# Side-chain replacements in a nanobody against a CTAG/Pcc1 family protein

The target is a CTAG/Pcc1 family protein from Mycenaceae.

Target sequence: MSSDPDWHTITIRIPFASAKHALIAMQAIQVDAELQPHAVKRTLSVEEDVLIATFDTLTVRLARLTVNSFLENVDLVVRTLQEFGPQADHRPS

Starting nanobody, numbered sequentially along the chain: QLQLVESGGGLVQAGGSMRLSCAASRNIKNLVMGWHRQAPGKQRELVAKIISDLTGYADSVKGRFTISRDNTKNTVYLQMNSLKVEDTAVYYCAAEGISSRREYWGQGTQVTVSS

Co-folded model of the target and the binder:
Amino acid sequence: MSSDPDWHTITIRIPFASAKHALIAMQAIQVDAELQPHAVKRTLSVEEDVLIATFDTLTVRLARLTVNSFLENVDLVVRTLQEFGPQADHRPS
Amino acid sequence: QLQLVESGGGLVQAGGSMRLSCAASRNIKNLVMGWHRQAPGKQRELVAKIISDLTGYADSVKGRFTISRDNTKNTVYLQMNSLKVEDTAVYYCAAEGISSRREYWGQGTQVTVSS
């Protein structure tokens, strides 16, 4: 699928503070399994502290939309994770 | 929709222990789960939260309370040890989706600590 001549492939690497944080991010974002699989395929993996997302899409426009949605979810996960850990702050942020 | 049902509250003497349970109507694996409390005349405050194996606690309960979860039962627990009168409150189970930011709340369970 990703090797077809008409597909566009984008890979994004997001470093996290730890492998545990990267795994939590992957798990939280994976819930989008019913996206349009005939037009978009997203593969998530973690290597050490890095979340790796690979997008295969039929068009460049679809790649941009899907990548932007992914990056918004990463931002939400990062903000959520900042509320945990040894110096976690319970104030509303 | 996600429904949360708390149980385990009641009356306990200071120095005692109590365990609260929060049963969820569906999978909670990818949610931030937490316990909040509201004492009479005070604002609701976060007590403990958990995502995966990461936990966070309010300073007032560190070392005394432990949050845990059992994903096979879709249940979150709050073990409360060395209870103090100031722990008296209605305790609420809460869930938040990271991507959706949607919040779900239980109805609350009363915990009363007598001296």

Every structure and binding effect described here is a computational prediction rather than a measurement.

## Alanine in place of Val32, phenylalanine in place of Arg101

The starting nanobody is the current lead. Its Val32, in CDR1, grazes target Thr80 and Phe84, while Arg101, in CDR3, rests on target Leu76. Do these replacements reduce predicted affinity?

Yes, they do. The mutant has no reliable pose, so contacts cannot explain why.

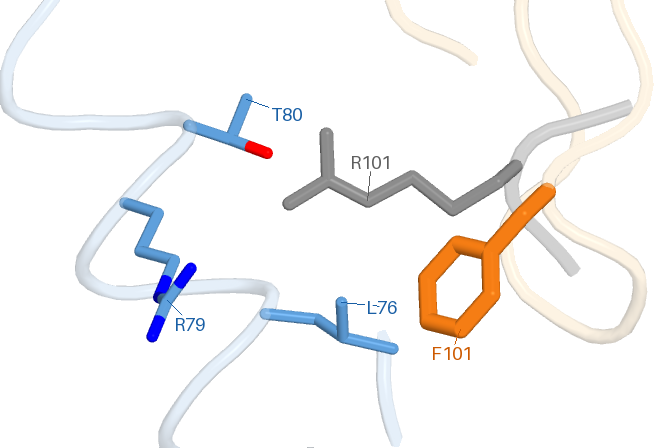
Phenylalanine (orange) in place of Arg101 (gray), overlaid on the earlier pose near target Leu76, Arg79 and Thr80 (blue). Each close-up shows one of several predicted models, with close polar atoms joined by dashes; the discussion ignores those that don't recur across predictions.

## Phenylalanine in place of Asp53, glutamine in place of Gly56

In CDR2, Asp53 brushes target Lys20 and Gly56 brushes target Phe84. How would the replacements change engagement?

They weaken predicted engagement. No dependable pose emerges, leaving the cause open.

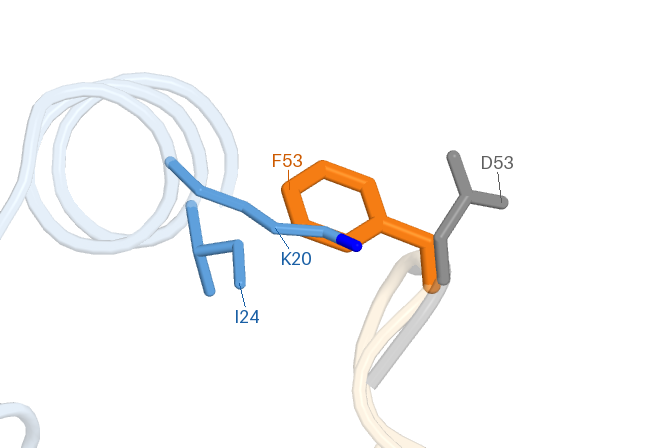
Phenylalanine in place of Asp53, overlaid on the earlier pose near target Lys20 and Ile24.

## Phenylalanine in place of Ile50, glutamine in place of Tyr57

In CDR2, Ile50 just reaches target Phe84, and Tyr57 makes no lasting contact. Do mutant and current lead bind about equally?

No, the mutant is predicted to bind worse, and its placement is uncertain. These residues may support the nanobody's own structure.

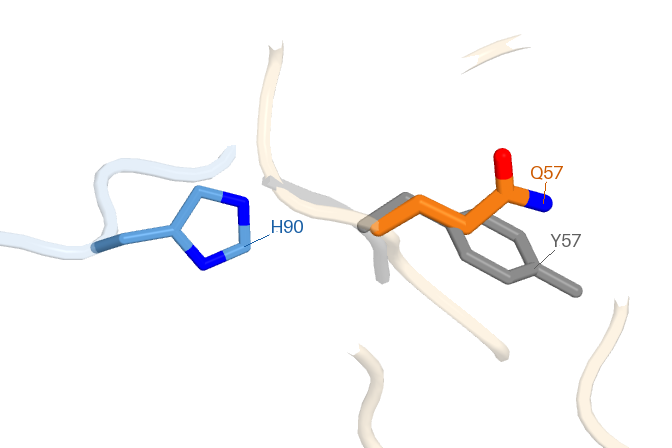
Glutamine in place of Tyr57, overlaid on the earlier pose near target His90.

## Leucine in place of Ile51, lysine in place of Gly56

CDR2's Ile51 lies against target Ile24 and Phe84, and Gly56 skims the latter. Do the replacements improve recognition?

Yes, predicted recognition improves, and this mutant becomes the current lead. Leu51 keeps the same partners, Lys56 hydrogen-bonds to the backbone of target Glu83, and binder Asn30 gains target Gln27. Lysine's reach plausibly helps, though neither replacement is tested alone.

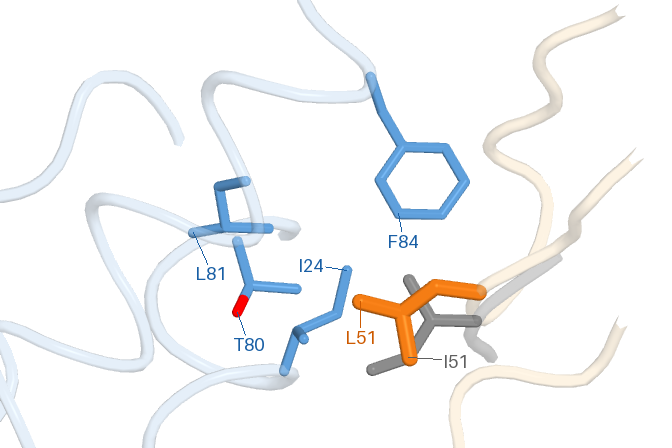
Leucine in place of Ile51, near target Ile24 and Phe84.

## Glycine in place of Asp53, valine in place of Ile98

Binder Asp53 now forms a salt bridge with target Lys20, while CDR3's Ile98 sits against target Ala28, Leu76, Val77 and Thr80. Is the mutant a stronger or weaker candidate?

Neither; it seems equivalent in prediction and is not kept. Gly53 loses the bridge and Val98 loses target Leu76, suggesting that neither contact is essential.

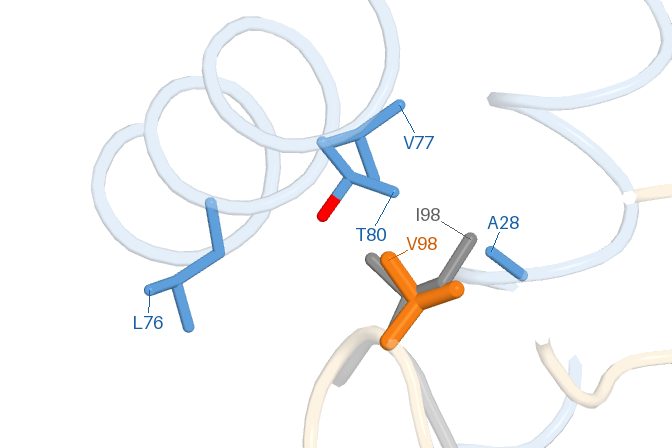
Valine in place of Ile98, near target Ala28, Leu76, Val77 and Thr80.

## Glycine in place of Ser52, serine in place of Thr55

In CDR2, Ser52 touches target Ile24, and Thr55's backbone hydrogen-bonds to target Gln87. Will the target be bound less tightly?

No, predicted binding is about as tight, and the current lead stays. Both contacts fade, binder Ile98 loses target Ala28, and binder Asn30 gains target Val31. These small shifts may matter little or cancel out.

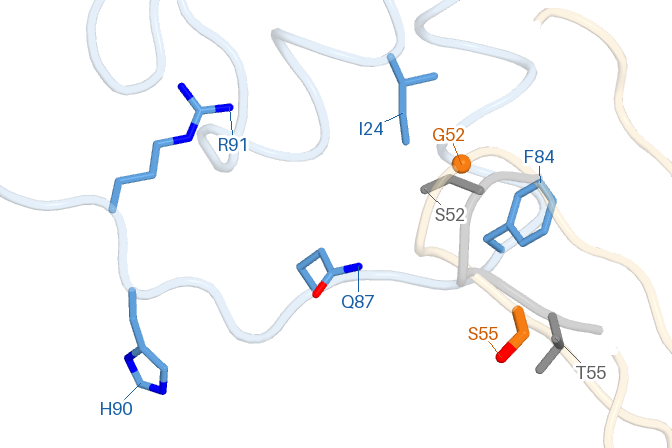
Binder replacements Gly52 and Ser55, near target Ile24, Phe84 and Gln87.

## Tryptophan in place of Asp53, tyrosine in place of Lys56

Binder Asp53 pairs with target Lys20, and binder Lys56 bonds to the backbone of target Glu83. Do aromatic replacements reduce predicted affinity?

Yes, they reduce it. Trp53 meets target Lys20, Ile24 and Arg91, and Tyr56 meets target Phe84. The added packing apparently fails to repay the lost salt bridge and hydrogen bond.

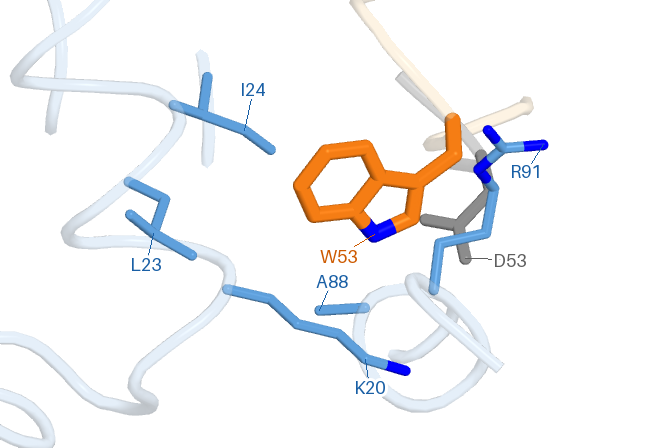
Tryptophan in place of Asp53, near target Lys20, Ile24 and Arg91.

## Methionine in place of Asn30, asparagine in place of Leu54

CDR1's Asn30 contacts target Gln27, and CDR2's Leu54 contacts target Phe84. How would engagement change?

It weakens in prediction. Met30 adds target Ile24 and Ala28, and Asn54 stays on target Phe84, but binder Leu51 loses target Ile24. A polar amide may suit the aromatic ring less well than leucine does.

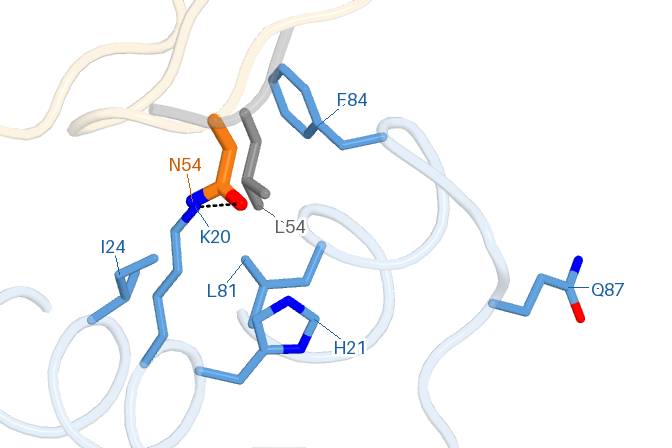
Asparagine in place of Leu54, near target Ile24 and Phe84.

## Tyrosine in place of Val32, valine in place of Ser52

Binder Val32 and Ser52 rest on target Phe84 and Ile24, respectively. Is it true that this mutant binds about as well as the current lead?

No, it is predicted to bind far worse. Yet Tyr32 touches target Thr80 and Phe84 and hydrogen-bonds to target Glu83, while Val52 keeps its partner. Binder Arg101 loses target Leu76, but the contacts do not explain so large a drop.

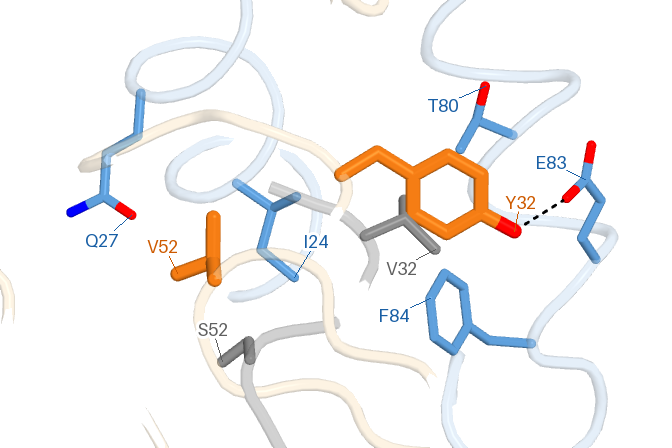
Binder replacements Tyr32 and Val52, near target Ile24, Thr80, Glu83 and Phe84.

## Proline in place of Ile50, phenylalanine in place of Tyr57

Binder Ile50 grazes target Phe84, while binder Tyr57 has no steady partner. Does recognition improve?

No, predicted recognition worsens. The new residues gain no contacts, and the pose shifts, separating binder Ser52 from target Ile24 and binder Ile98 from target Val77. Proline may distort the backbone leading into CDR2.

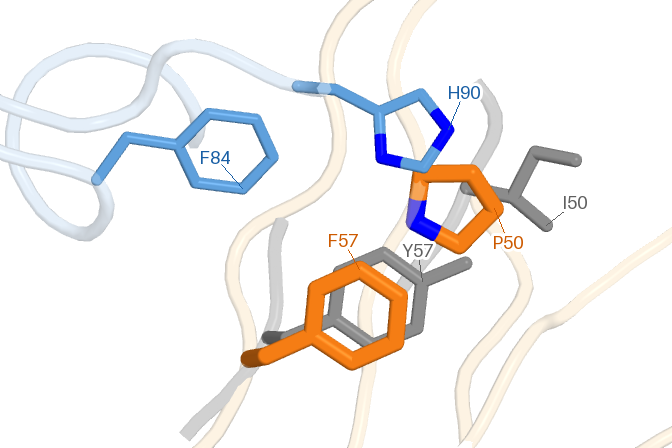
Binder replacements Pro50 and Phe57 near target Phe84 and His90, with the old binder overlaid on the new pose.

## Methionine in place of Ile50, glutamine in place of Leu51

Binder Leu51 presses against target Ile24 and Phe84, while its neighbor Ile50 only skims that ring. Would the mutant be a stronger or weaker candidate?

Far weaker, by prediction, with no trustworthy pose. Polar glutamine on a hydrophobic patch is a plausible cause, though methionine may contribute.

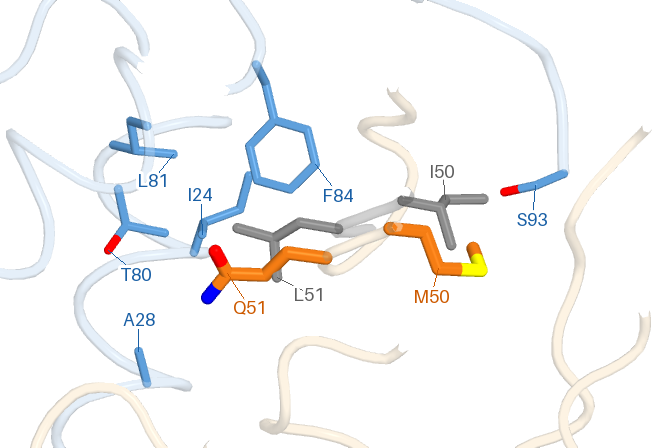
Binder replacements Met50 and Gln51, near target Ile24 and Phe84.

## Leucine in place of Val32, glycine in place of Asp53

Binder Val32 touches target Phe84, and binder Asp53 bridges to target Lys20. Will the target be held less tightly?

Yes, less tightly in prediction. Leu32 keeps its contact, and Gly53 loses the bridge. Because Gly53 is tolerated alongside Val98, suspicion falls on leucine's different shape.

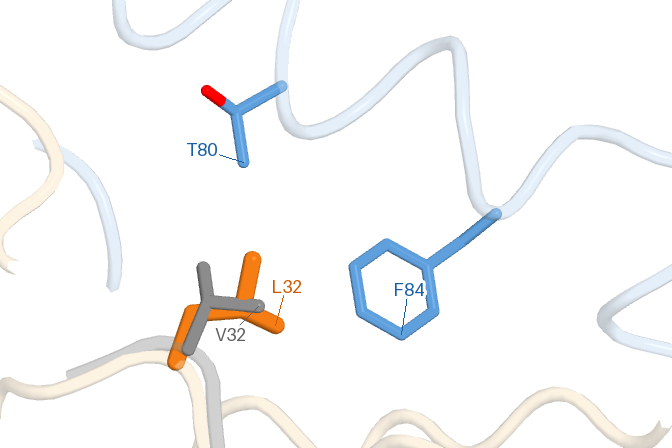
Leucine in place of Val32, near target Thr80 and Phe84.

## Proline in place of Lys49, asparagine in place of Tyr57

CDR2's Lys49 forms a salt bridge with target Glu83 and lies along target Phe84; Tyr57 lacks a steady contact. Do the replacements reduce predicted affinity?

Yes, they do. Pro49 still meets the ring but cannot pair with the acid, a likely cost, although Asn57 may share the blame.

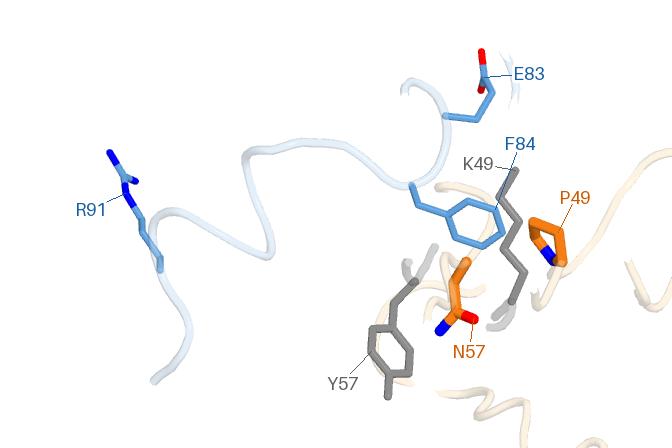
Binder replacements Pro49 and Asn57, near target Glu83 and Phe84.

## Valine in place of Lys29, tryptophan in place of Leu51

CDR1's Lys29 brushes target Gln27, and binder Leu51 covers target Ile24 and Phe84. What happens to engagement?

Predicted engagement is about unchanged, so the current lead stays. Val29 makes no lasting contact, while Trp51 adds target Val77, Thr80 and Leu81. The patch seems to accept a larger hydrophobic group without rewarding it.

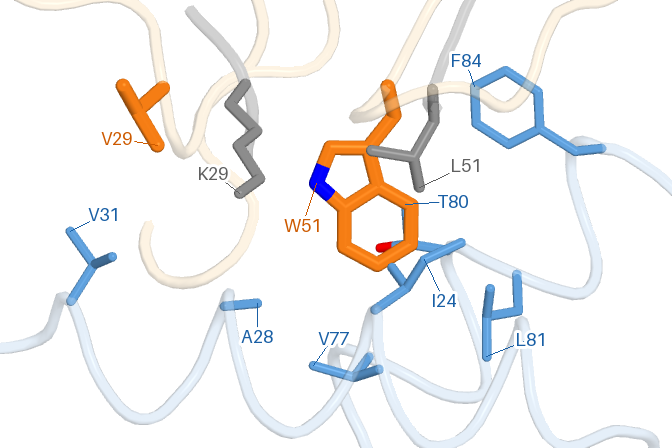
Binder replacements Val29 and Trp51, near target Ile24, Val77, Thr80, Leu81 and Phe84.

## Lysine in place of Gly97, leucine in place of Ser99

In CDR3, Gly97 has no steady partner, and Ser99 lightly touches target Ala28, Ile29, Asp32, Asn73 and Leu76. Do mutant and current lead bind about equally?

No, the mutant is predicted to bind far better and becomes the current lead. Leu99 settles against target Asn73, and binder Arg101 trades packing against target Leu76 for a hydrogen bond to its backbone. Lys97 makes no stable contact. Together, the replacements may seat the loop better.

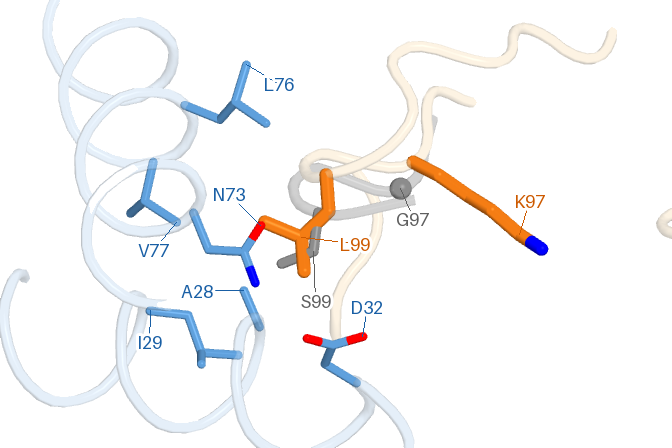
Binder replacements Lys97 and Leu99, near target Asp32, Asn73 and Leu76.

## Alanine in place of Leu99, leucine in place of Glu103

In CDR3, Leu99 leans on target Asn73, while Glu103 has no lasting contact. Does recognition improve?

No, predicted recognition worsens greatly. Ala99 touches target Asp32 and Asn73, its backbone bonding to the former, but binder Arg101 loses its hydrogen bonds to target Leu76 and Thr80. Leucine's bulk at 99 may position the loop, though an indirect effect of Leu103 remains possible.

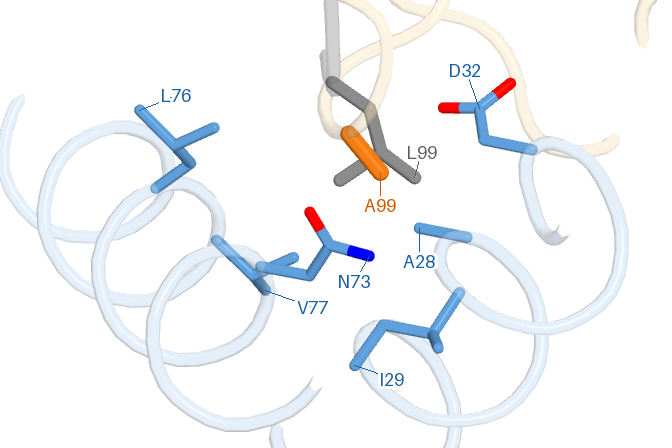
Alanine in place of Leu99, near target Asp32 and Asn73.

## Alanine in place of both Lys29 and Ser52

Binder Lys29 grazes target Gln27, and binder Ser52 rests on target Ile24. Is this a stronger or weaker candidate?

Neither; it is predicted to be about equivalent and is not kept. Ala29 has no steady contact and Ala52 retains its partner, suggesting that the original charge and hydroxyl are dispensable.

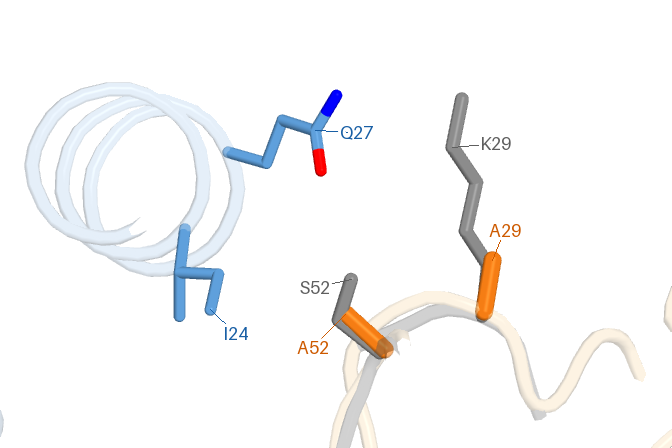
Binder replacements Ala29 and Ala52, near target Ile24 and Gln27.

## What this target wants from a binder

The best design carries Leu51, Lys56, Lys97 and Leu99. It is predicted to bind far better than the start, with a confidently modelled interface.

Final sequence: QLQLVESGGGLVQAGGSMRLSCAASRNIKNLVMGWHRQAPGKQRELVAKILSDLTKYADSVKGRFTISRDNTKNTVYLQMNSLKVEDTAVYYCAAEKILSRREYWGQGTQVTVSS

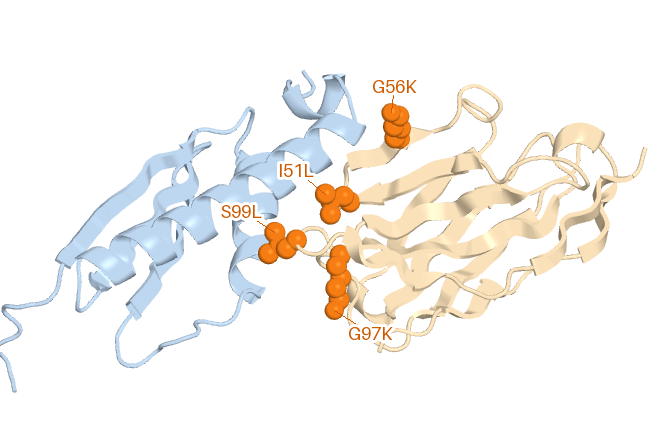
The final complex, with the target pale blue, the binder pale orange and the changed side chains as orange spheres.

The predictions favor hydrophobic side chains at binder positions 51 and 54, covering target Ile24 and Phe84, with lysines at 49 and 56 reaching the side chain and backbone of target Glu83. In CDR3, they favor an aliphatic residue at 98 against target Val77 and Thr80, Lys97 together with Leu99, which meets target Asn73, and Arg101 hydrogen-bonding to target Leu76 and Thr80. Binder positions 29 and 52 appear tolerant of small residues.

Because the replacements come in pairs, individual blame is tentative. Still, the predictions discourage polar residues at binder positions 51 and 54, aromatics at 53 and 56 together, and replacing binder Val32, Lys49, Ile50 or Tyr57. Extra contacts alone do not ensure better predicted binding.